# Designing a minibinder against an NAD(P)H-binding protein from Rhodobacterales

## The target and its site

The target is an NAD(P)H-binding protein from Rhodobacterales, and the sequence studied may be only one domain of it. The binder is a 68-residue minibinder.

Target sequence: MSEAPTVLLLGADGFIGRHIAFFLRAEGWAVLASARRVRALDQMGFQTVAADLARPETHDPAFWAPHLKGCQYVVNAAGLLTGSEQAFQGVHLLAPEAVYQAMPAGCRALLISAVGLEADTPFARYRRQGEALAERYQVTILRPGLVLADSAYGGSALARGLAALPLVTPVVG

Starting binder sequence: MRRNIYEIDVDDASAASPETALARALALFVEAFLSNGDPPDDYPIVFEIREGNRVYSVEATVRRLDDE

Predicted starting complex, target first:
């Protein structure tokens, strides 16, 4: 592994994002970890980009272009469970689009999305819009689905509990 | 016309934490995607989770969604 490929990871401070960051680094990838707060990631030895996706400076491709120089991949694990309309727009639409627009030629992207997108909620609406945006930019979409724990498929309770996992950014611990 | 949308379900996790099982399945998908490009349309991911001295076997199913 004389030359490590570089991945920009959005939402690296969330539960899903942290798992992805550690796993990719263990497998030999160079991870550029982006999060609103990066102190813990810095202390763990990641290269970082401090970026609050709800803030307008992150909605400009020029903000991302220097960080994407030489990146081969983007993994978008960012998302909000709750927040203002403006925060949802920034995190799910405006900042991701700025990233996708700034990607160098040949760079590929993956969006970690969610299930339950047919619901009539702000979360579902912005996730649907985020998926539509990702499709326009040829971004691959991964929806975490149901988790069936042990032999007792307790049904909706376990399914609902897991369906909430991709909703949290930031997630404590 | 095929869409590039995949769904991943953790089918059986004897582990204490379904959240960890899903997170590992997602990380495995991501690493495979980065290494190999577009994945197969339908395939399993089988892996182990170590929690202390215990090892749990987990299976996840990846399925590419049709453009219905």
């Amino acid at each position: 592994m004389s030359e490590a490929p570089t991945v920009l990871l959005l939402g690296a401070d969330g539960f899903i994002g942290r798992h992805i960051a550690f796993f990719l680094r263990a497998e030999g990838w160079a991870v550029l970890a982006s999060a609103r707060r990066v102190r813990a990631l810095d202390q763990m030895g990641f290269q970082t980009v401090a970026a609050d996706l709800a803030r307008p400076e992150t909605h400009d491709p020029a903000f991302w272009a220097p960080h994407l120089k030489g990146c081969q991949y983007v993994v978008n694990a960012a998302g909000l469970l709750t927040g203002s309309e403006q925060a949802f727009q920034g995190v799910h639409l405006l900042a991701p689009e700025a990233v996708y627009q700034a990607m160098p030629a040949g760079c590929r992207a993956l969006l970690i999305s969610a299930v339950g997108l047919e619901a009539d909620t702000p979360f579902a609406r912005y996730r649907r819009q985020g998926e539509a945006l990702a499709e326009r930019y040829q971004v691959t979409i991964l929806r975490p689905g149901l988790v069936l724990a042990d032999s007792a498929y307790g049904g909706s309770a376990l399914a609902r509990g897991l369906a909430a996992l991709p909703l949290v950014t930031p997630v404590v611990g | 016309m095929r869409r590039n949308i995949y769904e991943i379900d953790v089918d059986d996790a004897s582990a204490a934490s379904p959240e960890t099982a899903l997170a590992r399945a997602l990380a495995l998908f991501v690493e495979a995607f980065l290494s190999n490009g577009d994945p197969p349309d339908d395939y399993p991911i089988v892996f182990e989770i170590r929690e202390g001295n215990r090892v749990y076997s987990v299976e996840a199913t990846v399925r590419r969604l049709d453009d219905e």

Everything below, complexes and outcomes alike, was computed rather than measured. Whether any of these designs really binds is unknown.

The target's site combined a helix (Phe15 to Glu27), an exposed strand stretch (Val139 to Val147), and a recess lined by Val7, Trp29, Tyr73, Arg108 and Leu110. The binder met it with two elements. Its first strand, around residues 5 to 11, ran along the target's strand, exchanging backbone hydrogen bonds with Ile141, Arg143 and Gly145. Its first helix, roughly residues 18 to 35, laid Leu26, Phe29, Val30, Phe33 and Leu34 over the target's helix and recess. Salt bridges sat at the edges: binder Arg3 with target Glu135, and binder Asp38 with target Arg108.

Each step made one or more substitutions in the best design so far, called the parent.

## Gly37Gln

Once Gly37Gln was introduced, the interaction between this binder and the target was predicted to weaken. Gly37, in the loop after the helix, had only grazed target Arg108, and Gln37 found no lasting partner. Neighboring Asn36 gained a hydrogen bond to Arg108, while Asp9 lost its packing on Gly145. These small changes do not clearly explain the result. The parent kept Gly37.

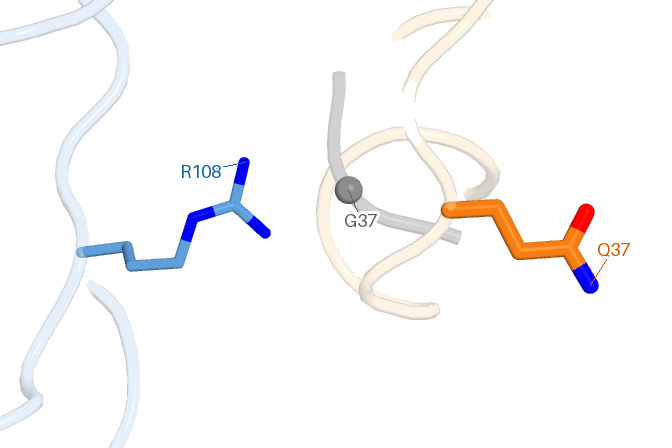
Gly37Gln beside target Arg108, with the old side chain in gray, the new one in orange and the target in blue. In every panel, a dashed line is a polar contact in that particular model; the text goes by what most predictions agree on, which may be fewer bonds.

## Arg3Lys + Ala23Val + Val30Phe + Glu31Ile

With Arg3Lys + Ala23Val + Val30Phe + Glu31Ile, the predicted association of this binder with the target seemed to deteriorate badly. In the parent, Arg3 paired with Glu135, Ala23 lay on Phe15 and His19, Val30 filled a greasy patch (Ile20, Leu24, Val75, Leu110), and Glu31 hydrogen-bonded to Trp29. The model gave no dependable placement for the variant, so its new contacts cannot be read, nor can the four changes be separated. The parent stayed.

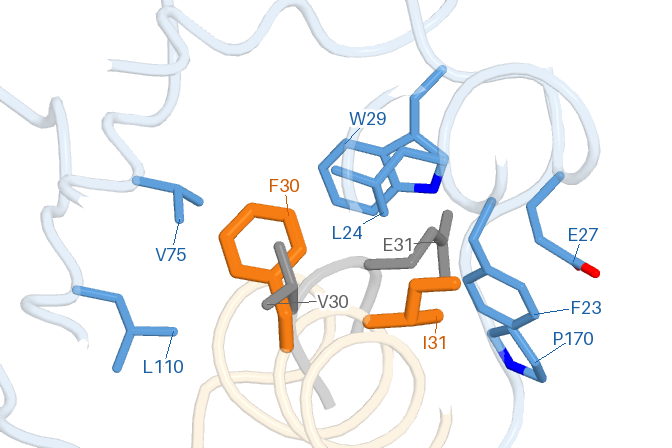
Val30Phe and Glu31Ile near target Phe23, Leu24, Glu27, Trp29, Val75, Leu110 and Pro170.

## Glu31Arg

The Glu31Arg variant was predicted to bind the target about as well as the parent. Glu31, on the helix, sat uncomfortably near target Glu27, a like charge, but also touched Phe23 and Leu24 and hydrogen-bonded to Trp29. Arg31 turned the clash into a salt bridge with Glu27, yet gave up Leu24 and the Trp29 bond. Gain and loss probably offset each other. The substitution was not carried forward.

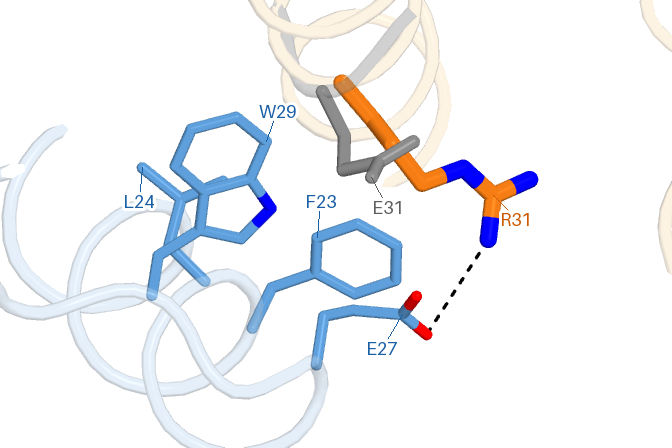
Glu31Arg near target Phe23, Leu24, Glu27 and Trp29.

## Thr20Glu + Leu26Ala + Phe29Leu + Leu34Arg

Once Thr20Glu + Leu26Ala + Phe29Leu + Leu34Arg was introduced, the interaction between this binder and the target was predicted to weaken. Leu26 had covered Ile16, Leu142 and Pro144; the smaller Ala26 reached only Ile20. Leu34 had nestled among Val7, Leu24, Trp29 and Tyr73, whereas Arg34 met Pro5 and Trp29. Leu29 kept Phe29's contacts, and residue 20 was marginal throughout. The binder also shifted on the target. Lost greasy surface at 26 and 34 may have contributed, but the step does not isolate either. The parent was unchanged.

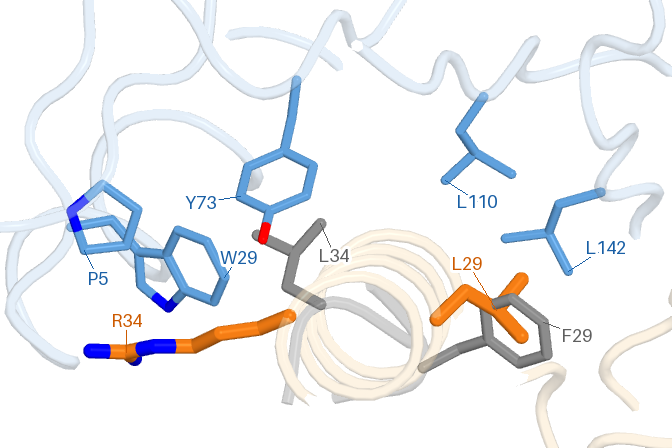
Leu34Arg and Phe29Leu near target Pro5, Trp29, Tyr73, Leu110 and Leu142, with the old binder laid onto the new pose.

## Ala13Thr + Arg24Tyr + Glu31Gln + Leu34Tyr

With Ala13Thr + Arg24Tyr + Glu31Gln + Leu34Tyr, the modelled association of this binder with the target seemed to deteriorate. Tyr34 was well occupied: its side chain hydrogen-bonded to the backbone of Val74, Arg108 and Leu110. Tyr24 gained His19, and Gln31 hydrogen-bonded to Glu27. Against that, Thr13 lost the backbone bonds Ala13 had made with Leu148 and Asp150, Val30 slipped off Ile20 and Leu24, and the pose moved. New polar bonds evidently did not guarantee a better prediction. None of the four was kept.

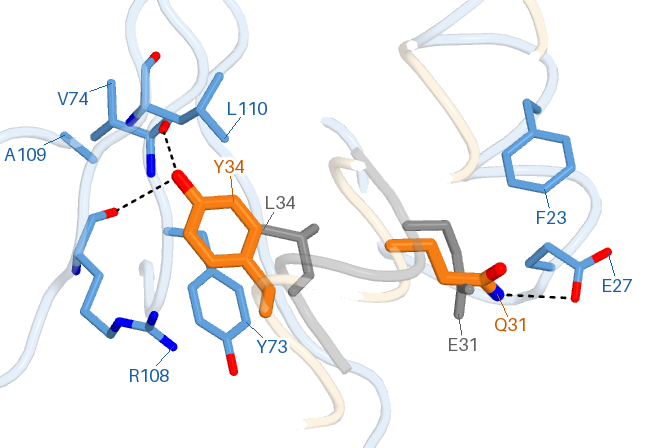
Leu34Tyr and Glu31Gln near target Phe23, Glu27, Tyr73, Val74, Arg108, Ala109 and Leu110.

## Asp12Val

The Asp12Val variant was expected to bind the target more tightly than the parent. Asp12, in the loop after the first strand, had only brushed Leu148 and Asp150. Val12 packed on Leu146 and exchanged backbone hydrogen bonds with Val147, while Ile8 gained Pro144. A likely reason is that a greasy side chain suits this nonpolar stretch better than a charged one. This single substitution became part of the new parent.

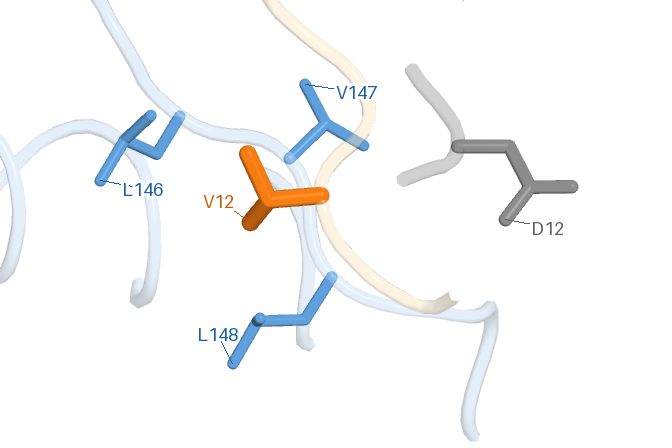
Asp12Val near target Leu146, Val147 and Leu148, with the old binder laid onto the new pose.

## Val10Arg + Val12Ile + Ala27Leu + Phe33Asn

Once Val10Arg + Val12Ile + Ala27Leu + Phe33Asn was introduced, the interaction between this binder and the target was predicted to weaken greatly. In the parent, Val10 bonded through its backbone to Gly145 and Val147, Val12 covered Leu146, Ala27 fitted against Ile20 and Phe23, and Phe33 lay over Arg108, Ala109, Leu110 and Thr140. No reliable arrangement emerged for the variant. Asn33 swapped a large aromatic ring for a small polar group, a plausible handicap, but the blame cannot be assigned. The parent stood.

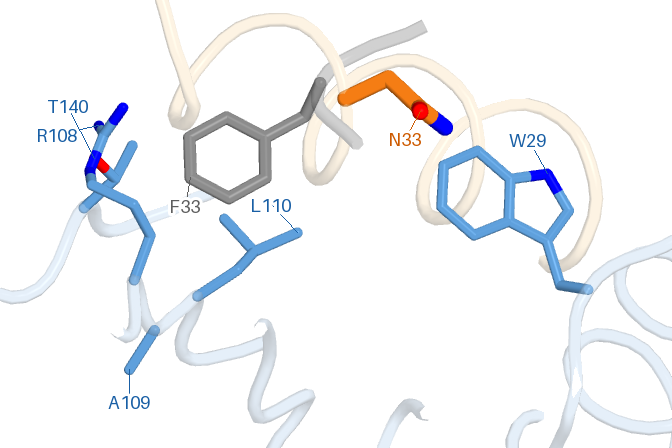
Phe33Asn near target Trp29, Arg108, Ala109, Leu110 and Thr140, laid onto the earlier design's pose.

## Asp9Glu

With Asp9Glu, the predicted association of this binder with the target seemed to hold. Asp9, on the first strand, packed on Val147 and formed a salt bridge with target Arg160. Glu9, with the same charge but one more carbon, lost that bridge and only skimmed Gly145 and Val147. The bridge therefore seems to have counted for little. Asp9 remained.

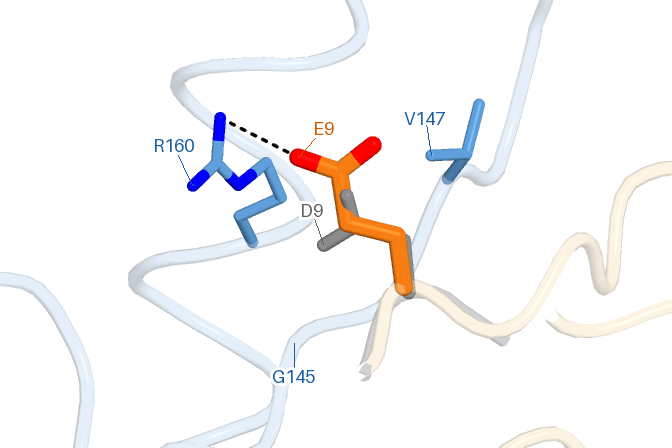
Asp9Glu near target Gly145, Val147 and Arg160.

## Asp9Thr

The Asp9Thr variant was predicted to bind the target about as well as the parent. Thr9 kept the packing on Val147 but, being uncharged, could not pair with Arg160. Nearby, Glu7 lost its packing on Arg143. This again suggests that the charge at position 9 was dispensable. The parent still carried Asp9.

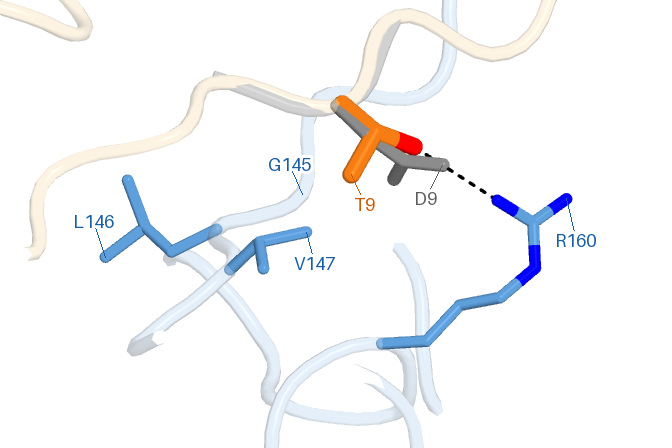
Asp9Thr near target Gly145, Leu146, Val147 and Arg160.

## Glu7Tyr + Asp9Glu + Val10Ile + Leu28Ala

Once Glu7Tyr + Asp9Glu + Val10Ile + Leu28Ala was introduced, the interaction between this binder and the target was predicted to weaken greatly. Glu7 had formed salt bridges with Arg143 and Arg160; Tyr7 packed on Val115 and Arg143 instead. Ile10 kept a backbone bond with Val147 but not with Gly145, and Ala28 hardly reached Phe23. Asp9Glu had been neutral alone, so the other changes, or their combination, are likelier causes. The parent was retained.

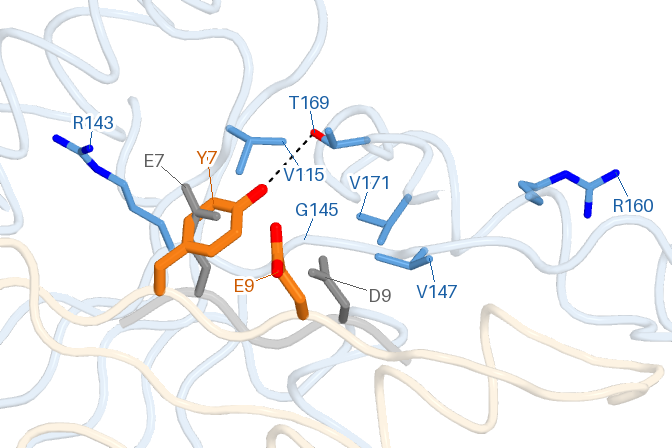
Glu7Tyr and Asp9Glu near target Val115, Arg143, Gly145, Val147, Arg160, Thr169 and Val171.

## Asn4His + Glu19Gln + Phe29Tyr + Asp38Glu

With Asn4His + Glu19Gln + Phe29Tyr + Asp38Glu, the computed association of this binder with the target seemed to deteriorate badly. His4 kept its backbone bond with Ile141 but lost the packing and hydrogen bond to Thr140. Tyr29 dropped Leu110, and Glu38 no longer formed Asp38's salt bridge with Arg108. Gln19 still met Phe15. Arg3's bridge to Glu135 disappeared too. Several anchors went at once, so no single substitution can be blamed. All four were dropped.

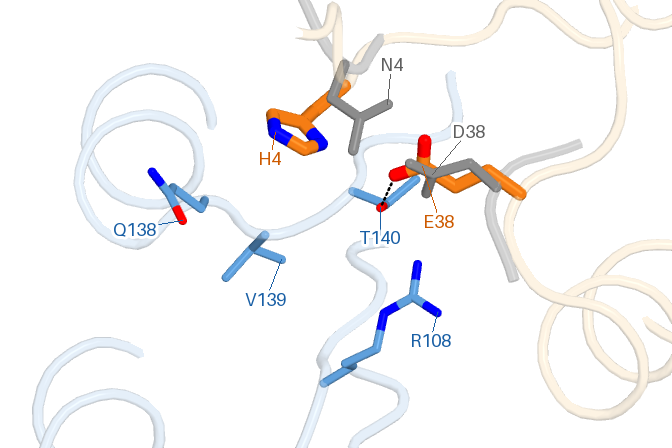
Asn4His and Asp38Glu near target Arg108, Gln138, Val139 and Thr140.

## Tyr6Met + Asp11Trp + Val12Met + Pro18Leu

The Tyr6Met + Asp11Trp + Val12Met + Pro18Leu variant was expected to bind the target far less tightly than the parent. Tyr6, on the first strand, packed on Thr140; Met6 kept the backbone bonds with Ile141 and Arg143 but not that packing. Trp11 gained Leu148, while Met12 lost Val12's hold on Leu146 and Val147. Leu18 found nothing steady, and Asp38 lost Arg108. This combination leaves open which change mattered. The parent was kept.

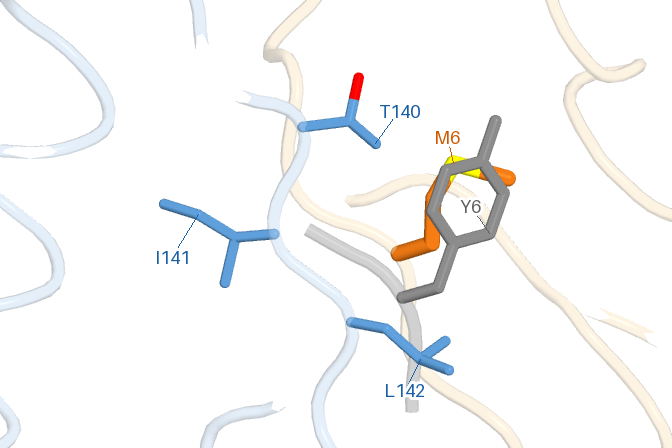
Tyr6Met near target Thr140, Ile141 and Leu142.

## Tyr6Ser

Once Tyr6Ser was introduced, the interaction between this binder and the target was predicted to weaken greatly. Here one substitution was enough: the small Ser6 replaced a large aromatic side chain, and the model no longer placed the binder with confidence. Loss of Tyr6's bulk against Thr140 is a reasonable inference, though the new contacts are unavailable to confirm it. Tyr6 stayed in the parent.

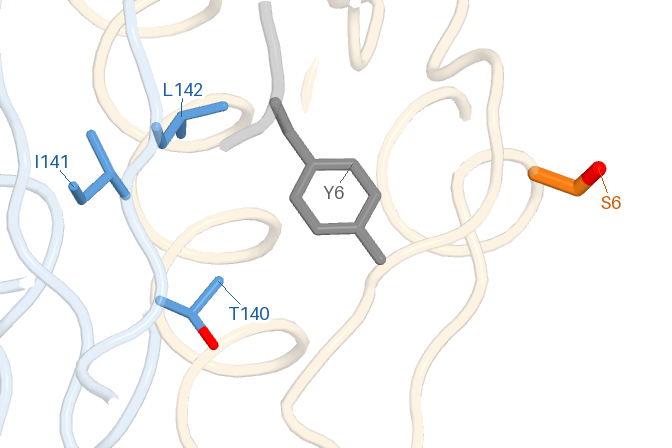
Tyr6Ser near target Thr140, Ile141 and Leu142, laid onto the earlier design's pose.

## Asp11Phe

With Asp11Phe, the predicted association of this binder with the target seemed to hold. Asp11, at the end of the strand, had barely met Val147; Phe11 packed on it. Val10 and Pro18 also gained Leu146, but Asp9 lost Val147, Leu22 lost Leu146 and Glu31 lost Leu24. The extra greasy contact was probably balanced by those losses. Asp11 was retained.

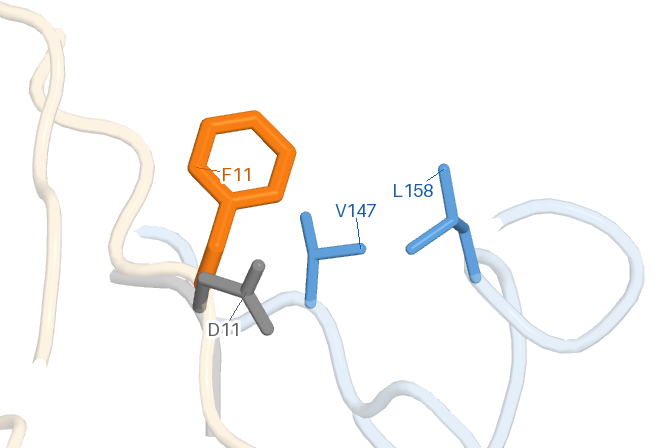
Asp11Phe near target Val147 and Leu158.

## Glu7Tyr + Leu22Phe + Arg24Lys + Leu34Arg

The Glu7Tyr + Leu22Phe + Arg24Lys + Leu34Arg variant was expected to bind the target less tightly than the parent. Phe22 reached Ile16 and Pro144 as well as Leu146, and Lys24 still packed on Phe23. Tyr7 lost the salt bridges of Glu7. Arg34 kept its backbone bond to Tyr73 but left Val7 and Leu24. A charged side chain may fit that greasy recess poorly, though the step does not isolate it. The parent was unchanged.

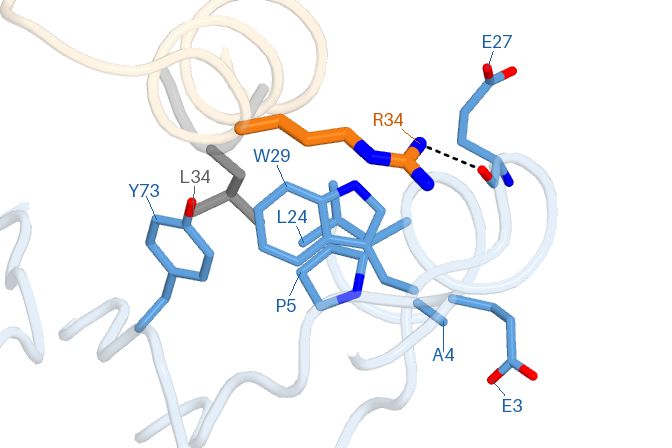
Leu34Arg near target Glu3, Ala4, Pro5, Leu24, Glu27, Trp29 and Tyr73.

## Asp9Arg + Arg24Gln + Phe33Trp + Leu34Met

Once Asp9Arg + Arg24Gln + Phe33Trp + Leu34Met was introduced, the interaction between this binder and the target was predicted to strengthen. Trp33 kept all of Phe33's contacts and added packing on Tyr73 and a hydrogen bond to Thr140. Gln24 still packed on Phe23 and gained a hydrogen bond to His19. Met34 held the contacts of Leu34, and Arg9 kept Val147 without the Arg160 bridge. The larger aromatic at 33 is an attractive explanation, but the four changes came together. All four entered the new parent.

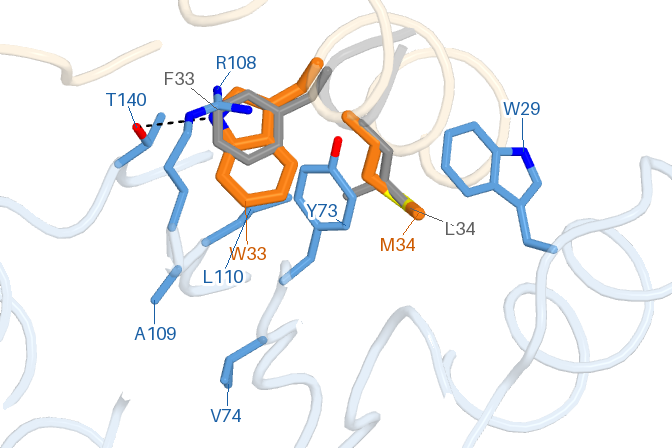
Phe33Trp and Leu34Met near target Trp29, Tyr73, Val74, Arg108, Ala109, Leu110 and Thr140.

## Arg3Tyr + Val10Trp + Gln24Thr + Glu68Phe

With Arg3Tyr + Val10Trp + Gln24Thr + Glu68Phe, the modelled association of this binder with the target seemed to deteriorate badly. Tyr3 still touched Glu135 but could not form Arg3's salt bridge. Trp10 packed on Leu146 and Val147, yet the backbone bonds to Gly145 and Val147 vanished, and Val12 lost its contacts as well. Thr24 met nothing steady; residue 68 was remote before and after. The bulk of Trp10 may have disturbed the strand pairing, but this remains unisolated. The parent was kept.

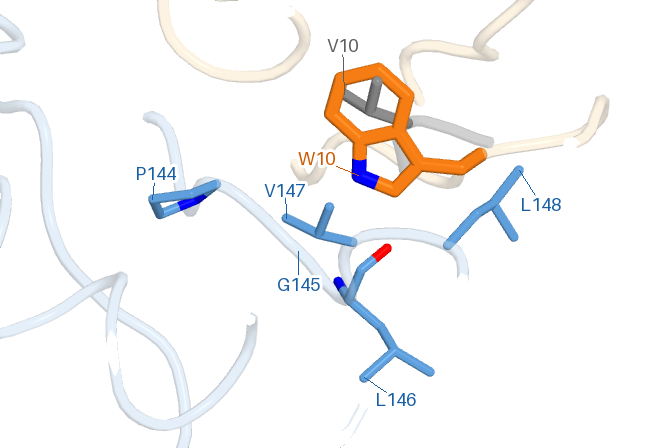
Val10Trp near target Pro144, Gly145, Leu146, Val147 and Leu148, with the old binder laid onto the new pose.

## Ala13Gly + Glu19Asp + Gln24Ala + Trp33Phe

The Ala13Gly + Glu19Asp + Gln24Ala + Trp33Phe variant was expected to bind the target less tightly than the parent. Phe33 retained the packing of Trp33 but not its hydrogen bond to Thr140. Ala24 lost both His19 and Phe23, Gly13 lost Ala149, and Asp19 still packed on Phe15. Fewer polar and packing contacts fit the weaker prediction, without showing which loss dominated. None was carried forward.

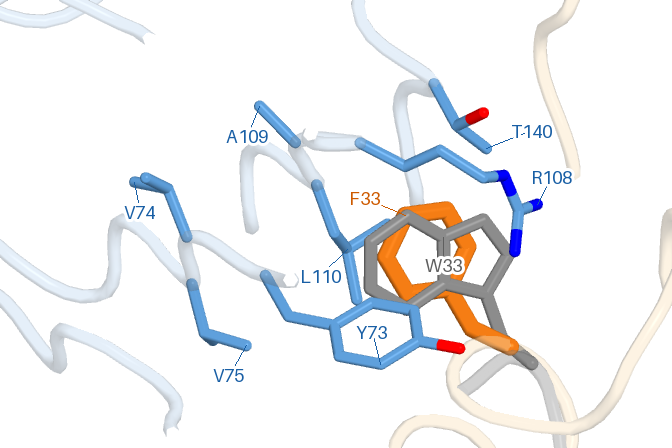
Trp33Phe near target Tyr73, Val74, Val75, Arg108, Ala109, Leu110 and Thr140.

## The best design

The best design overall was the starting binder with Asp9Arg, Asp12Val, Arg24Gln, Phe33Trp and Leu34Met. It was predicted to bind more tightly than the start.

Final binder sequence: MRRNIYEIRVDVASAASPETALAQALALFVEAWMSNGDPPDDYPIVFEIREGNRVYSVEATVRRLDDE

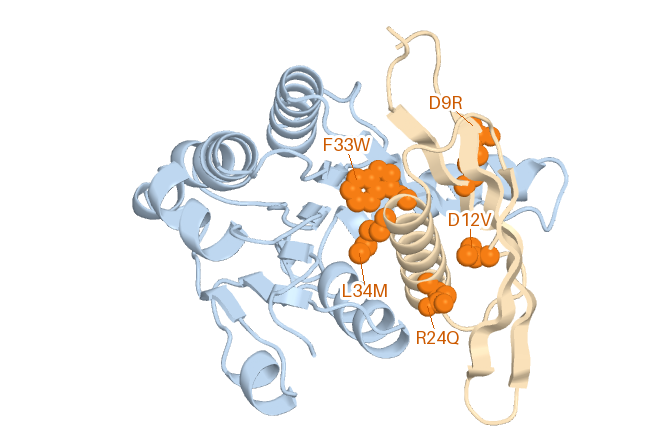
The whole final complex, with the target in pale blue, the binder in pale orange and the side chains that differ from the start as orange spheres.

## What this target wants from a binder

The predictions favor a strand that keeps its backbone bonds along target residues 141 to 147. Tyr6 is the clearest requirement, since serine alone was severely damaging. Val12 is the clearest gain: a compact greasy side chain against Leu146. Val10 is best left alone, because arginine, isoleucine and tryptophan all appeared in badly failing combinations. Position 9 is forgiving, and position 11 accepted phenylalanine without benefit.

On the helix, the predictions favor greasy side chains at 26, 29 and 30, and a large aromatic at 33, where tryptophan did best in company. Position 34 suits leucine or methionine; arginine and tyrosine there appeared only in weaker combinations. Gln24 can serve both His19 and Phe23. Position 31 tolerated either charge.

At the edges, Arg3 facing Glu135 and Asp38 facing Arg108 are worth keeping, although their replacements were tested only alongside other changes. Above all, avoid trading strand pairing or buried greasy contact for a few new polar bonds.